# Designing a Minibinder for a Varibaculum Acetyltransferase

Our target is a GNAT family N-acetyltransferase from Varibaculum. The site is a largely helical surface, where a patch of hydrophobic side chains lies among charged ones.

Here is the target: MSTPMQIRQAETARDMLDIFATRRAVFHLEQGISLDREIDDIDFAQGTIHLLGEDASGTIAAARISPPKIGIPSDLAEMFPQLPRDTITGKLGRFAVLPAARGCGNGKELVLGAERLALSNWGSSEGGGVVLLQVAAQAPVIGFYQKLGYRLVTSRDPYLDAGIEHRDLVKLVEPQASVVQFPGRWL

And here is the starting binder, with 94 residues and three helices: MSERERRRRENFDEIFEQFLEELKSIRRQLESGGLSEEDRREKVNSFKKIERFFKFFKGDEDSGDRFDSSILKKMSDLLAEIKKLIKEKKEEGR

Predicted complex (target, then binder):
């Protein structure tokens, strides 16, 4: 089981079935969230992006990117005062990794994969080449998102959702300047 | 059938059977007539979510996934029944 998880956008009804089965296993069966709350109208909304993580055993992870909005809510604008008013804002959620696939970095890769897909789909010149991404984190995993560069939206109070405390976090996602152009200086 | 397709079919059956049971529960509660307006609205919203889920997987005629299960017929019949019930209760209860 050392094969890296591959992340891709869902394209077929079979992909979506695998995604819903993964989310059901994690959110409904493990966490006790009712299935009719776990699957919601956003899942079928135009502009929603679903993604799955796969290894040799099949689908082991799922995530969702809600339809984008043009513009920044005022409280987020205070946190990012230099951003253009028409910056694209998105919301990531439904991050699920099957229990057997946890503890080896798949959760991190899933979030980073969702960020890359959001950027590639929405990071147009109209949005300044960046996207502003929100997550609603369950309290036990706030630190996980903070290590990935997400910041608490301090103007928003904690709240309960499905009986579990949540906080909103936000990250400005920029194009990666990842190409190393000076080979031979790395030792 | 491949092992991956077998698992996919089992997941389909489990999810759709669960939604079928939820629809039966929604029907019972709407038939009882004892729901507050807020509770009724919640049940109608749950019904609409399950209807969208079903419609997505039923697809159009050329959808690529064929699931040989009588549960699709049961789901279709129950969805139609509940939809009619929602219309009748709205006209009577309003």
């Amino acid at each position: 089981m050392s094969t890296p998880m591959q992340i891709r956008q869902a394209e077929t009804a079979r992909d979506m079935l695998d995604i819903f089965a993964t989310r059901r296993a994690v959110f409904h069966l493990e966490q006790g969230i009712s299935l009719d709350r776990e699957i919601d109208d956003i899942d079928f909304a135009q502009g929603t992006i679903h993604l799955l993580g796969e290894d040799a055993s099949g689908t082991i992870a799922a995530a969702r990117i809600s339809p984008p909005k043009i513009g920044i809510p005022s409280d987020l604008a205070e946190m990012f005062p230099q951003l253009p008013r028409d910056t694209i804002t998105g919301k990531l959620g439904r991050f699920a990794v099957l229990p057997a696939a946890r503890g080896c970095g798949n959760g991190k890769e899933l979030v980073l994969g969702a960020e890359r897909l959001a950027l590639s789909n929405w990071g147009s010149s109209e949005g300044g080449g960046v996207v502003l991404l929100q997550v609603a984190a369950q309290a036990p995993v706030i630190g996980f998102y903070q290590k990935l560069g997400y910041r608490l939206v301090t103007s928003r109070d904690p709240y309960l959702d499905a009986g579990i405390e949540h906080r909103d976090l936000v990250k400005l996602v920029e194009p990666q300047a990842s190409v190393v152009q000076f080979p031979g200086r790395w030792l | 059938m491949s092992e991956r397709e077998r698992r996919r079919r089992e997941n389909f059956d489990e999810i759709f059977e669960q939604f079928l049971e939820e629809l039966k529960s929604i029907r019972r509660q709407l038939e009882s007539g004892g729901l507050s307006e807020e509770d009724r609205r919640e049940k109608v919203n749950s019904f609409k979510k399950i209807e969208r889920f079903f419609k997505f997987f039923k697809g159009d005629e050329d959808s690529g996934d064929r699931f040989d299960s009588s549960i699709l017929k049961k789901m279709s019949d129950l969805l139609a029944e509940i939809k009619k019930l929602i219309k009748e209760k709205k006209e009577e209860g309003r």

Nothing here has been assayed: all structures and effects on binding are a model's predictions. A script chooses the swaps, always in the binder, and each mutant is built from the running best and compared with it.

## The first helix and its neighbours

We begin with Arg8Gln + Ile15Gln + Arg52Glu, which is predicted to be severely damaging. In the starting design, binder Arg8 pairs with target Asp18, binder Ile15 rests against target Phe20 and Ala21, and binder Arg52, on the second helix, pairs with target Asp41. The mutant cannot be placed with confidence. Losing two salt bridges and making a hydrophobic contact polar could all contribute.

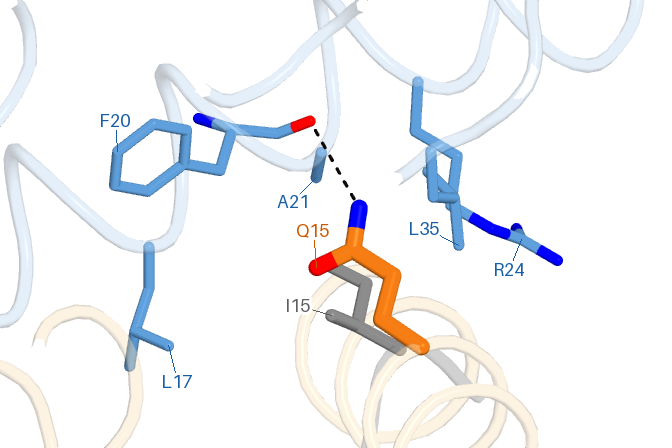
Ile15Gln, with the old side chain in gray, the new one in orange, and target Leu17, Phe20, Ala21, Arg24 and Leu35 in blue. Dashes in these pictures mark polar contacts in a single prediction; the text follows the consensus of the predictions, so the two can differ.

Arg7Gln + Ile15Glu comes out far behind in the prediction. It replaces an arginine that hydrogen-bonds to the backbone of target Ser57, and puts a charge where isoleucine meets target Phe20 and Ala21. Burying a carboxylate is usually costly, but with two swaps and no reliable pose, that explanation remains an inference.

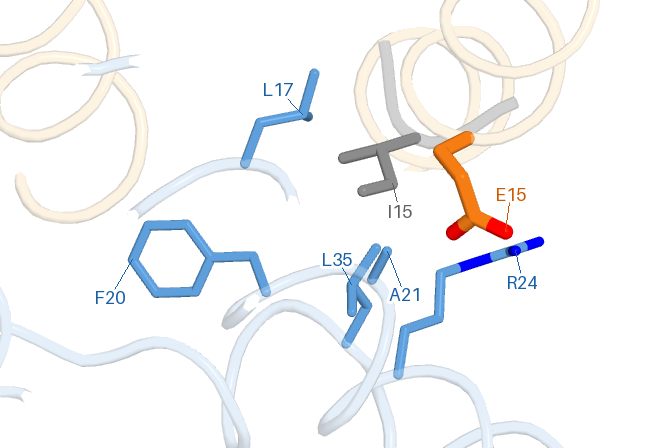
Ile15Glu, laid onto the earlier design's pose, near target Phe20 and Ala21.

With Arg7Asn + Phe19Ile + Phe56Ala, predicted affinity is lower. The binder shifts, and its position 19 leaves target Leu35, Asp36 and Ile39 for Phe20 and Phe44. The asparagine loses the bond to target Ser57, and the alanine gives up the ring's contacts with target Met16 and Phe44. Smaller side chains may fail to hold the original seating.

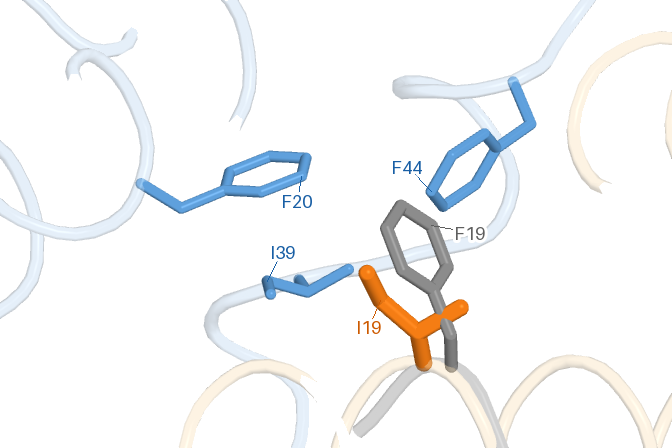
Phe19Ile, with the old binder laid onto the new pose, beside target Phe20, Ile39 and Phe44.

Now take Gln18Asp + Glu22Asn, which is predicted to bind more tightly. Binder position 18 trades hydrogen bonds to target Arg24 and His28 for a salt bridge with that arginine, while staying against target Leu35. At binder position 22, a neutral amide replaces a negative charge close to target Asp36. Added attraction, relieved repulsion or both could explain the gain. We carry both swaps forward in the new running best.

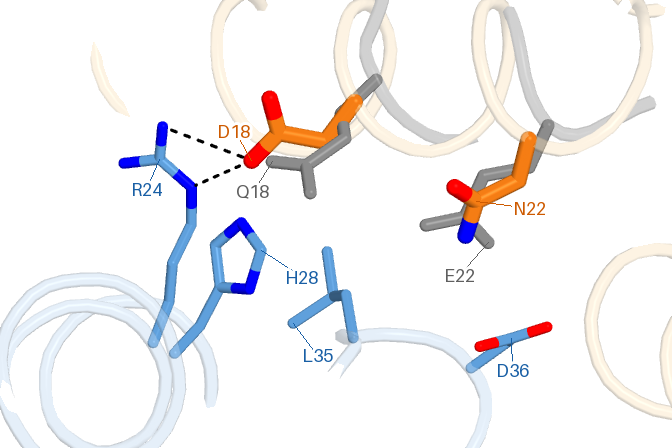
Gln18Asp + Glu22Asn with target Arg24, His28, Leu35 and Asp36.

## Around target Ile39 and Phe44

Glu5Ser + Arg7Gly + Arg52Glu is predicted to bind much more weakly. In the running best, binder Glu5 pairs with target Arg14, binder Arg7 has no steady partner, and binder Arg52 lies against target Phe44. No trustworthy pose emerges for the mutant. Besides the missing salt bridge, glycine may loosen the first helix, and the new glutamate may repel target Asp41.

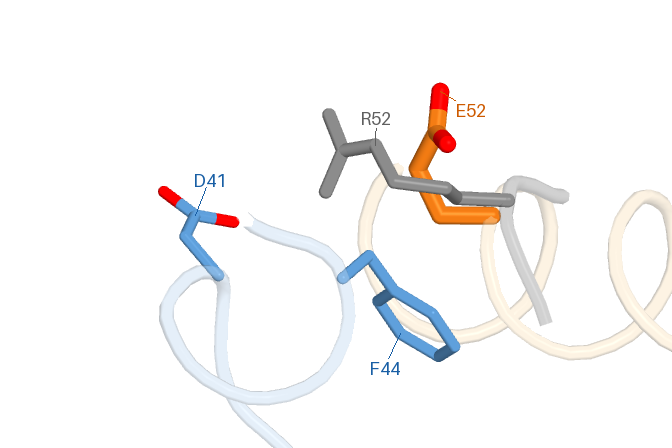
Arg52Glu beside target Asp41 and Phe44.

For Phe19Ser + Phe53Met, predicted affinity is far lower. These two rings, one from each of the first two helices, both touch target Ile39. Serine makes no lasting contact, while methionine keeps target Phe44 but loses Phe20 and Ile39. The likely cost is a thinner hydrophobic centre, though we cannot divide it between the swaps.

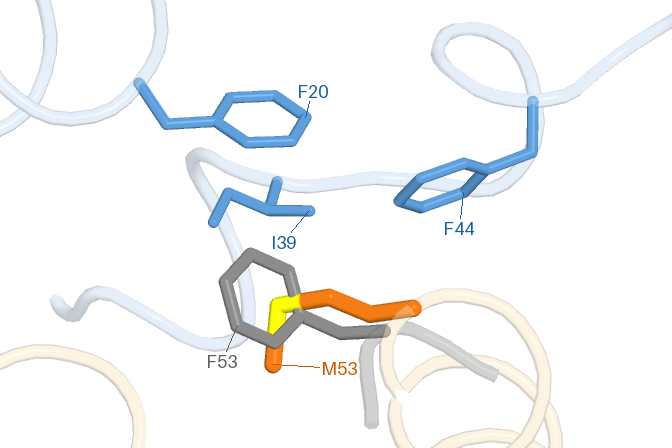
Phe53Met with target Phe20, Ile39 and Phe44.

Next, Asn11Val + Ile50Lys + Phe53Tyr is predicted to be strongly damaging. The valine still touches target Ala21, and the lysine turns a packing contact with target Asp36 into a salt bridge. But the tyrosine loses target Phe20, binder Ile15 comes off target Phe20 and Ala21, and binder Asp18 parts from target Arg24. A new salt bridge apparently cannot make up for a disturbed centre.

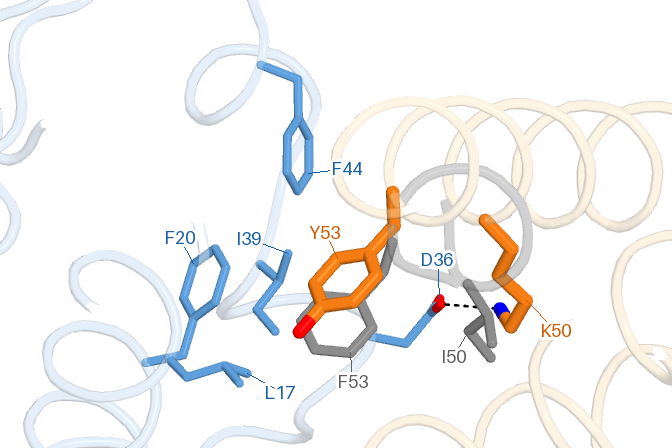
Phe53Tyr + Ile50Lys among target Phe20, Asp36, Ile39 and Phe44.

Phe53Val + Phe56Ile comes out behind in the prediction. Both replacements are hydrophobic and still reach target Phe44, but the valine loses target Phe20 and the isoleucine loses target Met16. This suggests that being greasy is not enough here, and that a ring's reach matters. Side chains branched at the beta carbon also tend to suit a helix less well.

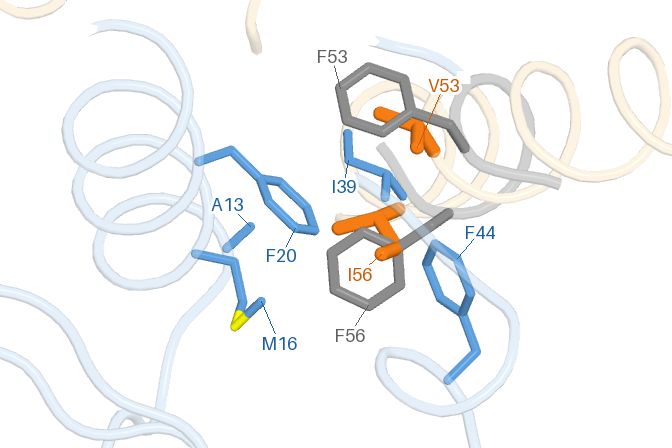
Phe53Val + Phe56Ile with target Met16, Phe20, Ile39 and Phe44.

Glu14Trp + Asn22Tyr + Arg52Asn gives a much lower predicted affinity. The tryptophan exchanges a salt bridge to target Arg24 for packing against target Phe20, Ala21 and Arg24. Where asparagine only grazes target Asp36, the tyrosine reaches target Asp40, Asp41 and Phe44, while binder position 52 lets go. The whole binder moves and sheds contacts near its N-terminus, so the bulky rings may be forcing a poorer fit.

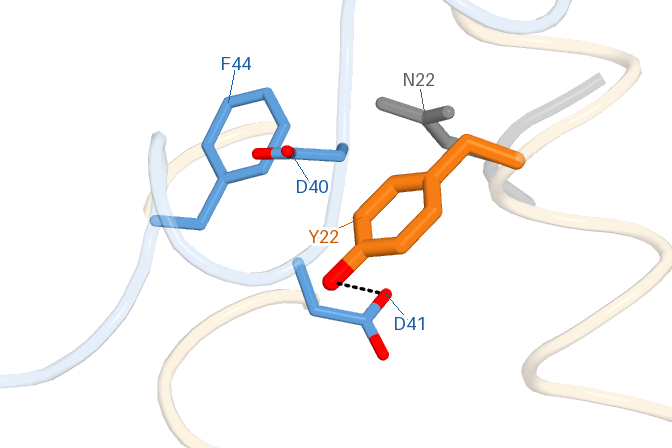
Asn22Tyr, with the old binder laid onto the new pose, near target Asp40, Asp41 and Phe44.

## From the binder's N-terminus to target Phe20

Consider Arg4Leu + Glu14Ser + Ile50Leu, which is predicted to bind far more weakly. Binder Arg4, although close to target Arg8, forms salt bridges with target Asp18 and Glu54 and a hydrogen bond with target Thr59. Leucine there merely brushes target Ser57 and Gly58. The serine hardly reaches target Arg24, and binder Leu50 loses target Asp36. The arginine's polar network is a plausible loss, but it is not tested alone.

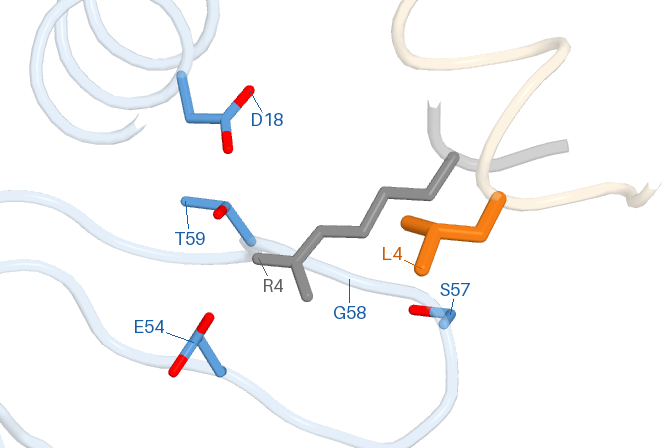
Arg4Leu with target Asp18, Glu54, Ser57, Gly58 and Thr59.

Arg4Gly + Ile15Val + Phe56Ile falls far behind in the prediction. Glycine keeps none of the arginine's contacts. Valine, one carbon smaller than isoleucine, holds target Ala21 but loses Phe20. Binder position 56 stays on target Phe44 and trades target Met16 for Ala13. Losses at several places along the interface probably add up.

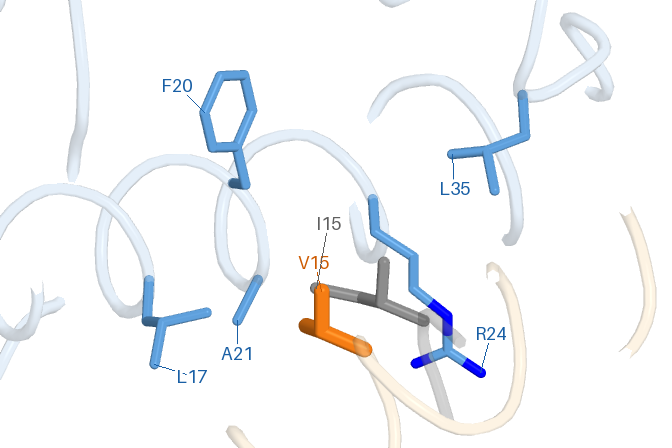
Ile15Val beside target Leu17, Phe20 and Ala21.

Phe57Leu + Lys89Arg + Gly93Leu is predicted to be highly damaging. Binder Phe57, on the second helix, nestles among target Ala13, Met16, Leu17 and Phe20, and leucine retains only Leu17 of these. The other swaps sit on the third helix, with no steady target contact before or after. That points to the missing ring, although an effect on the binder's own fold remains possible.

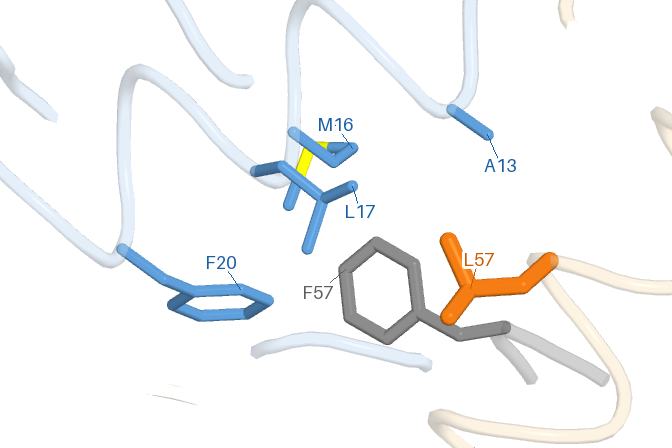
Phe57Leu with target Ala13, Met16, Leu17 and Phe20.

With Phe19Thr + Phe53Met + Phe57Leu, predicted affinity is far lower. Together, the three original rings cover a surface running from target Ala13 across Phe20 to Ile39 and Phe44. The model finds no convincing placement without them, presumably because the replacements cannot fill the same space.

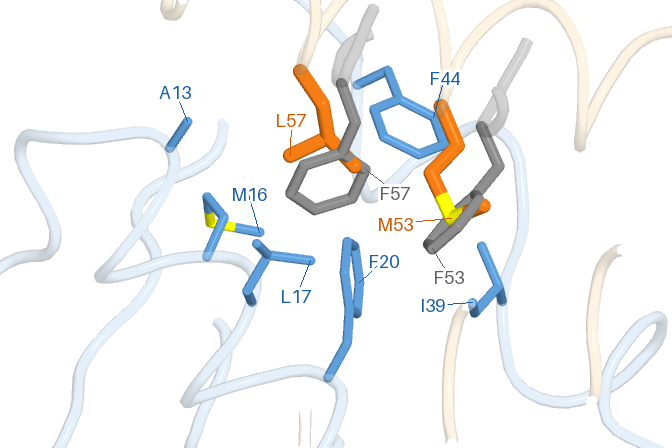
Phe57Leu + Phe53Met among target Met16, Leu17, Phe20, Ile39 and Phe44.

Asn11His + Phe19Glu is predicted to bind much more weakly. In the running best, binder Asn11 touches target Ala21, and binder Phe19 lies across target Leu35, Asp36 and Ile39. The mutant's pose is uncertain, so we can only reason from chemistry. Glutamate would bring a negative charge to two hydrophobic residues and an aspartate, and histidine might crowd the alanine.

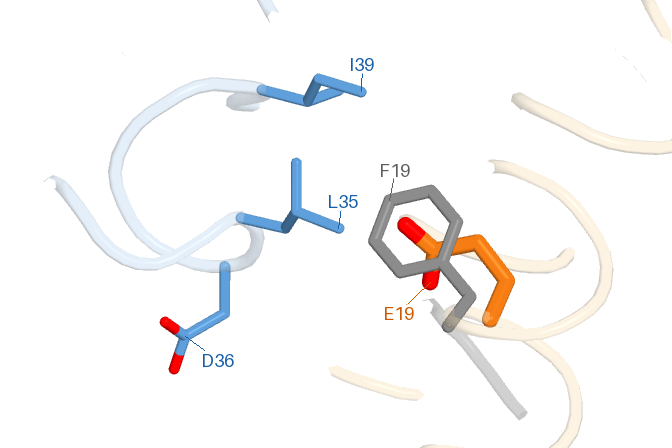
Phe19Glu near target Leu35, Asp36 and Ile39.

Ile15Leu + Phe57Leu comes out behind in the prediction. Binder Leu15 keeps target Phe20 but leaves target Ala21 for Arg24 and Leu35. Binder Leu57 again reaches only target Leu17, and binder Arg4 loses its salt bridges. The setback is smaller than in the other Phe57Leu mutants, but the accompanying swaps differ, so we cannot conclude that Ile15Leu helps.

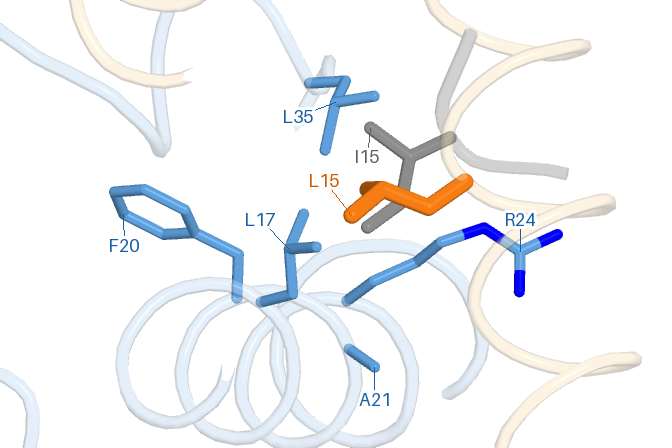
Ile15Leu with target Phe20, Ala21, Arg24 and Leu35.

Glu5Pro + Arg7Met + Phe57Met is predicted to be severely damaging. No dependable pose is available to explain why. Proline cannot keep the salt bridge to target Arg14 and may distort the first helix, while flexible methionine may substitute poorly for the ring beside target Met16 and Phe20. Binder Arg7 has no steady contact to lose.

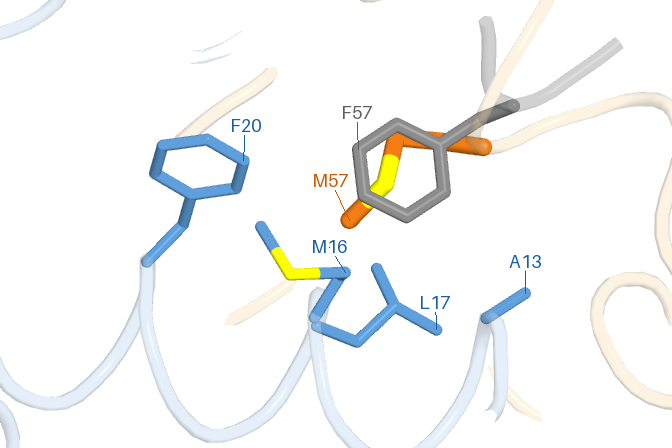
Phe57Met beside target Ala13, Met16, Leu17 and Phe20.

## The rim at target Arg24 and Asp36

Glu14Lys + Asp60Lys is predicted to be tolerated, with essentially no change. Binder position 14 loses its salt bridge yet still lies against target Arg24, and binder position 60 touches target Ala13 with either charge. Unless the two swaps offset each other, that salt bridge seems to contribute little. The running best stays as it is.

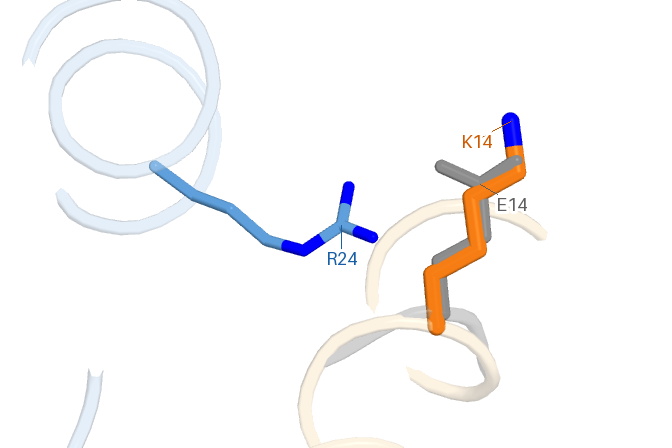
Glu14Lys next to target Arg24.

Arg7Lys + Glu14Leu + Lys49Met is predicted to be advantageous. Binder position 7 still has no steady partner, and the leucine gives up the salt bridge, only skimming target Arg24. On the second helix, binder Lys49 scarcely meets target Asp36, Ile39 and Asp41, whereas methionine settles against target Asp36, Ile39 and Asp40. Its uncharged chain may extend the hydrophobic centre, though no mutant isolates it. All three swaps join the running best.

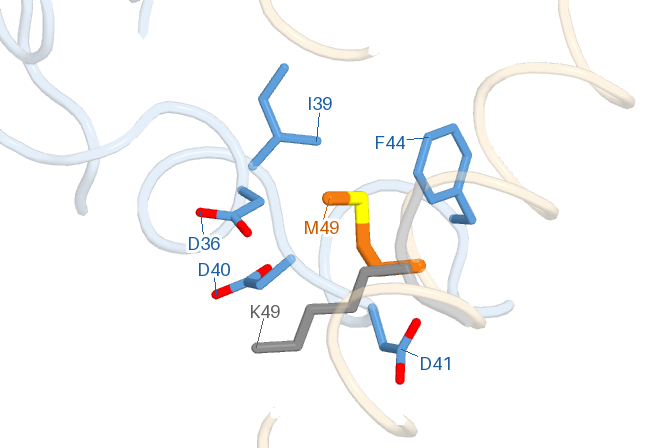
Lys49Met with target Asp36, Ile39, Asp40, Asp41 and Phe44.

## The interface as a whole

The best design overall carries Arg7Lys + Glu14Leu + Gln18Asp + Glu22Asn + Lys49Met. It comes out far ahead of the start in the prediction, with a confidently modelled interface.

Here is its sequence: MSERERKRRENFDLIFEDFLENLKSIRRQLESGGLSEEDRREKVNSFKMIERFFKFFKGDEDSGDRFDSSILKKMSDLLAEIKKLIKEKKEEGR

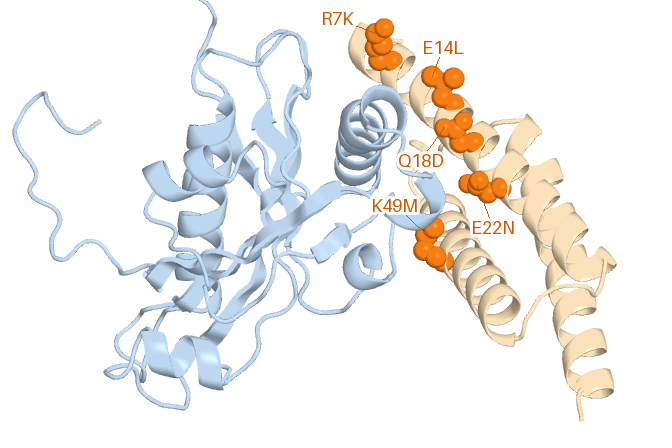
The whole final complex, with the target in pale blue, the binder in pale orange and the side chains that differ from the start as orange spheres.

So what does this target want? The predictions favor an aromatic centre: binder Phe19 against target Leu35 and Ile39, binder Phe53 and Phe56 around target Phe44, and binder Phe57 among target Ala13, Met16, Leu17 and Phe20. Binder Ile15 completes the patch at target Phe20 and Ala21. Every mutant that alters any of these five has lower predicted affinity, although each carries more than one swap.

Around that centre, the predictions favor a binder with aspartate at 18, facing target Arg24, a neutral residue at 22, beside target Asp36, and methionine at 49, reaching target Ile39. They also support keeping binder Arg4, Glu5, Arg8 and Arg52 near their oppositely charged partners, while binder positions 7 and 14 appear to allow more freedom.

The things to avoid, by these predictions, are smaller or more polar side chains in the centre, negative charges facing target Asp36 or Asp41, and bulky additions that gain contacts at the price of displacing the binder.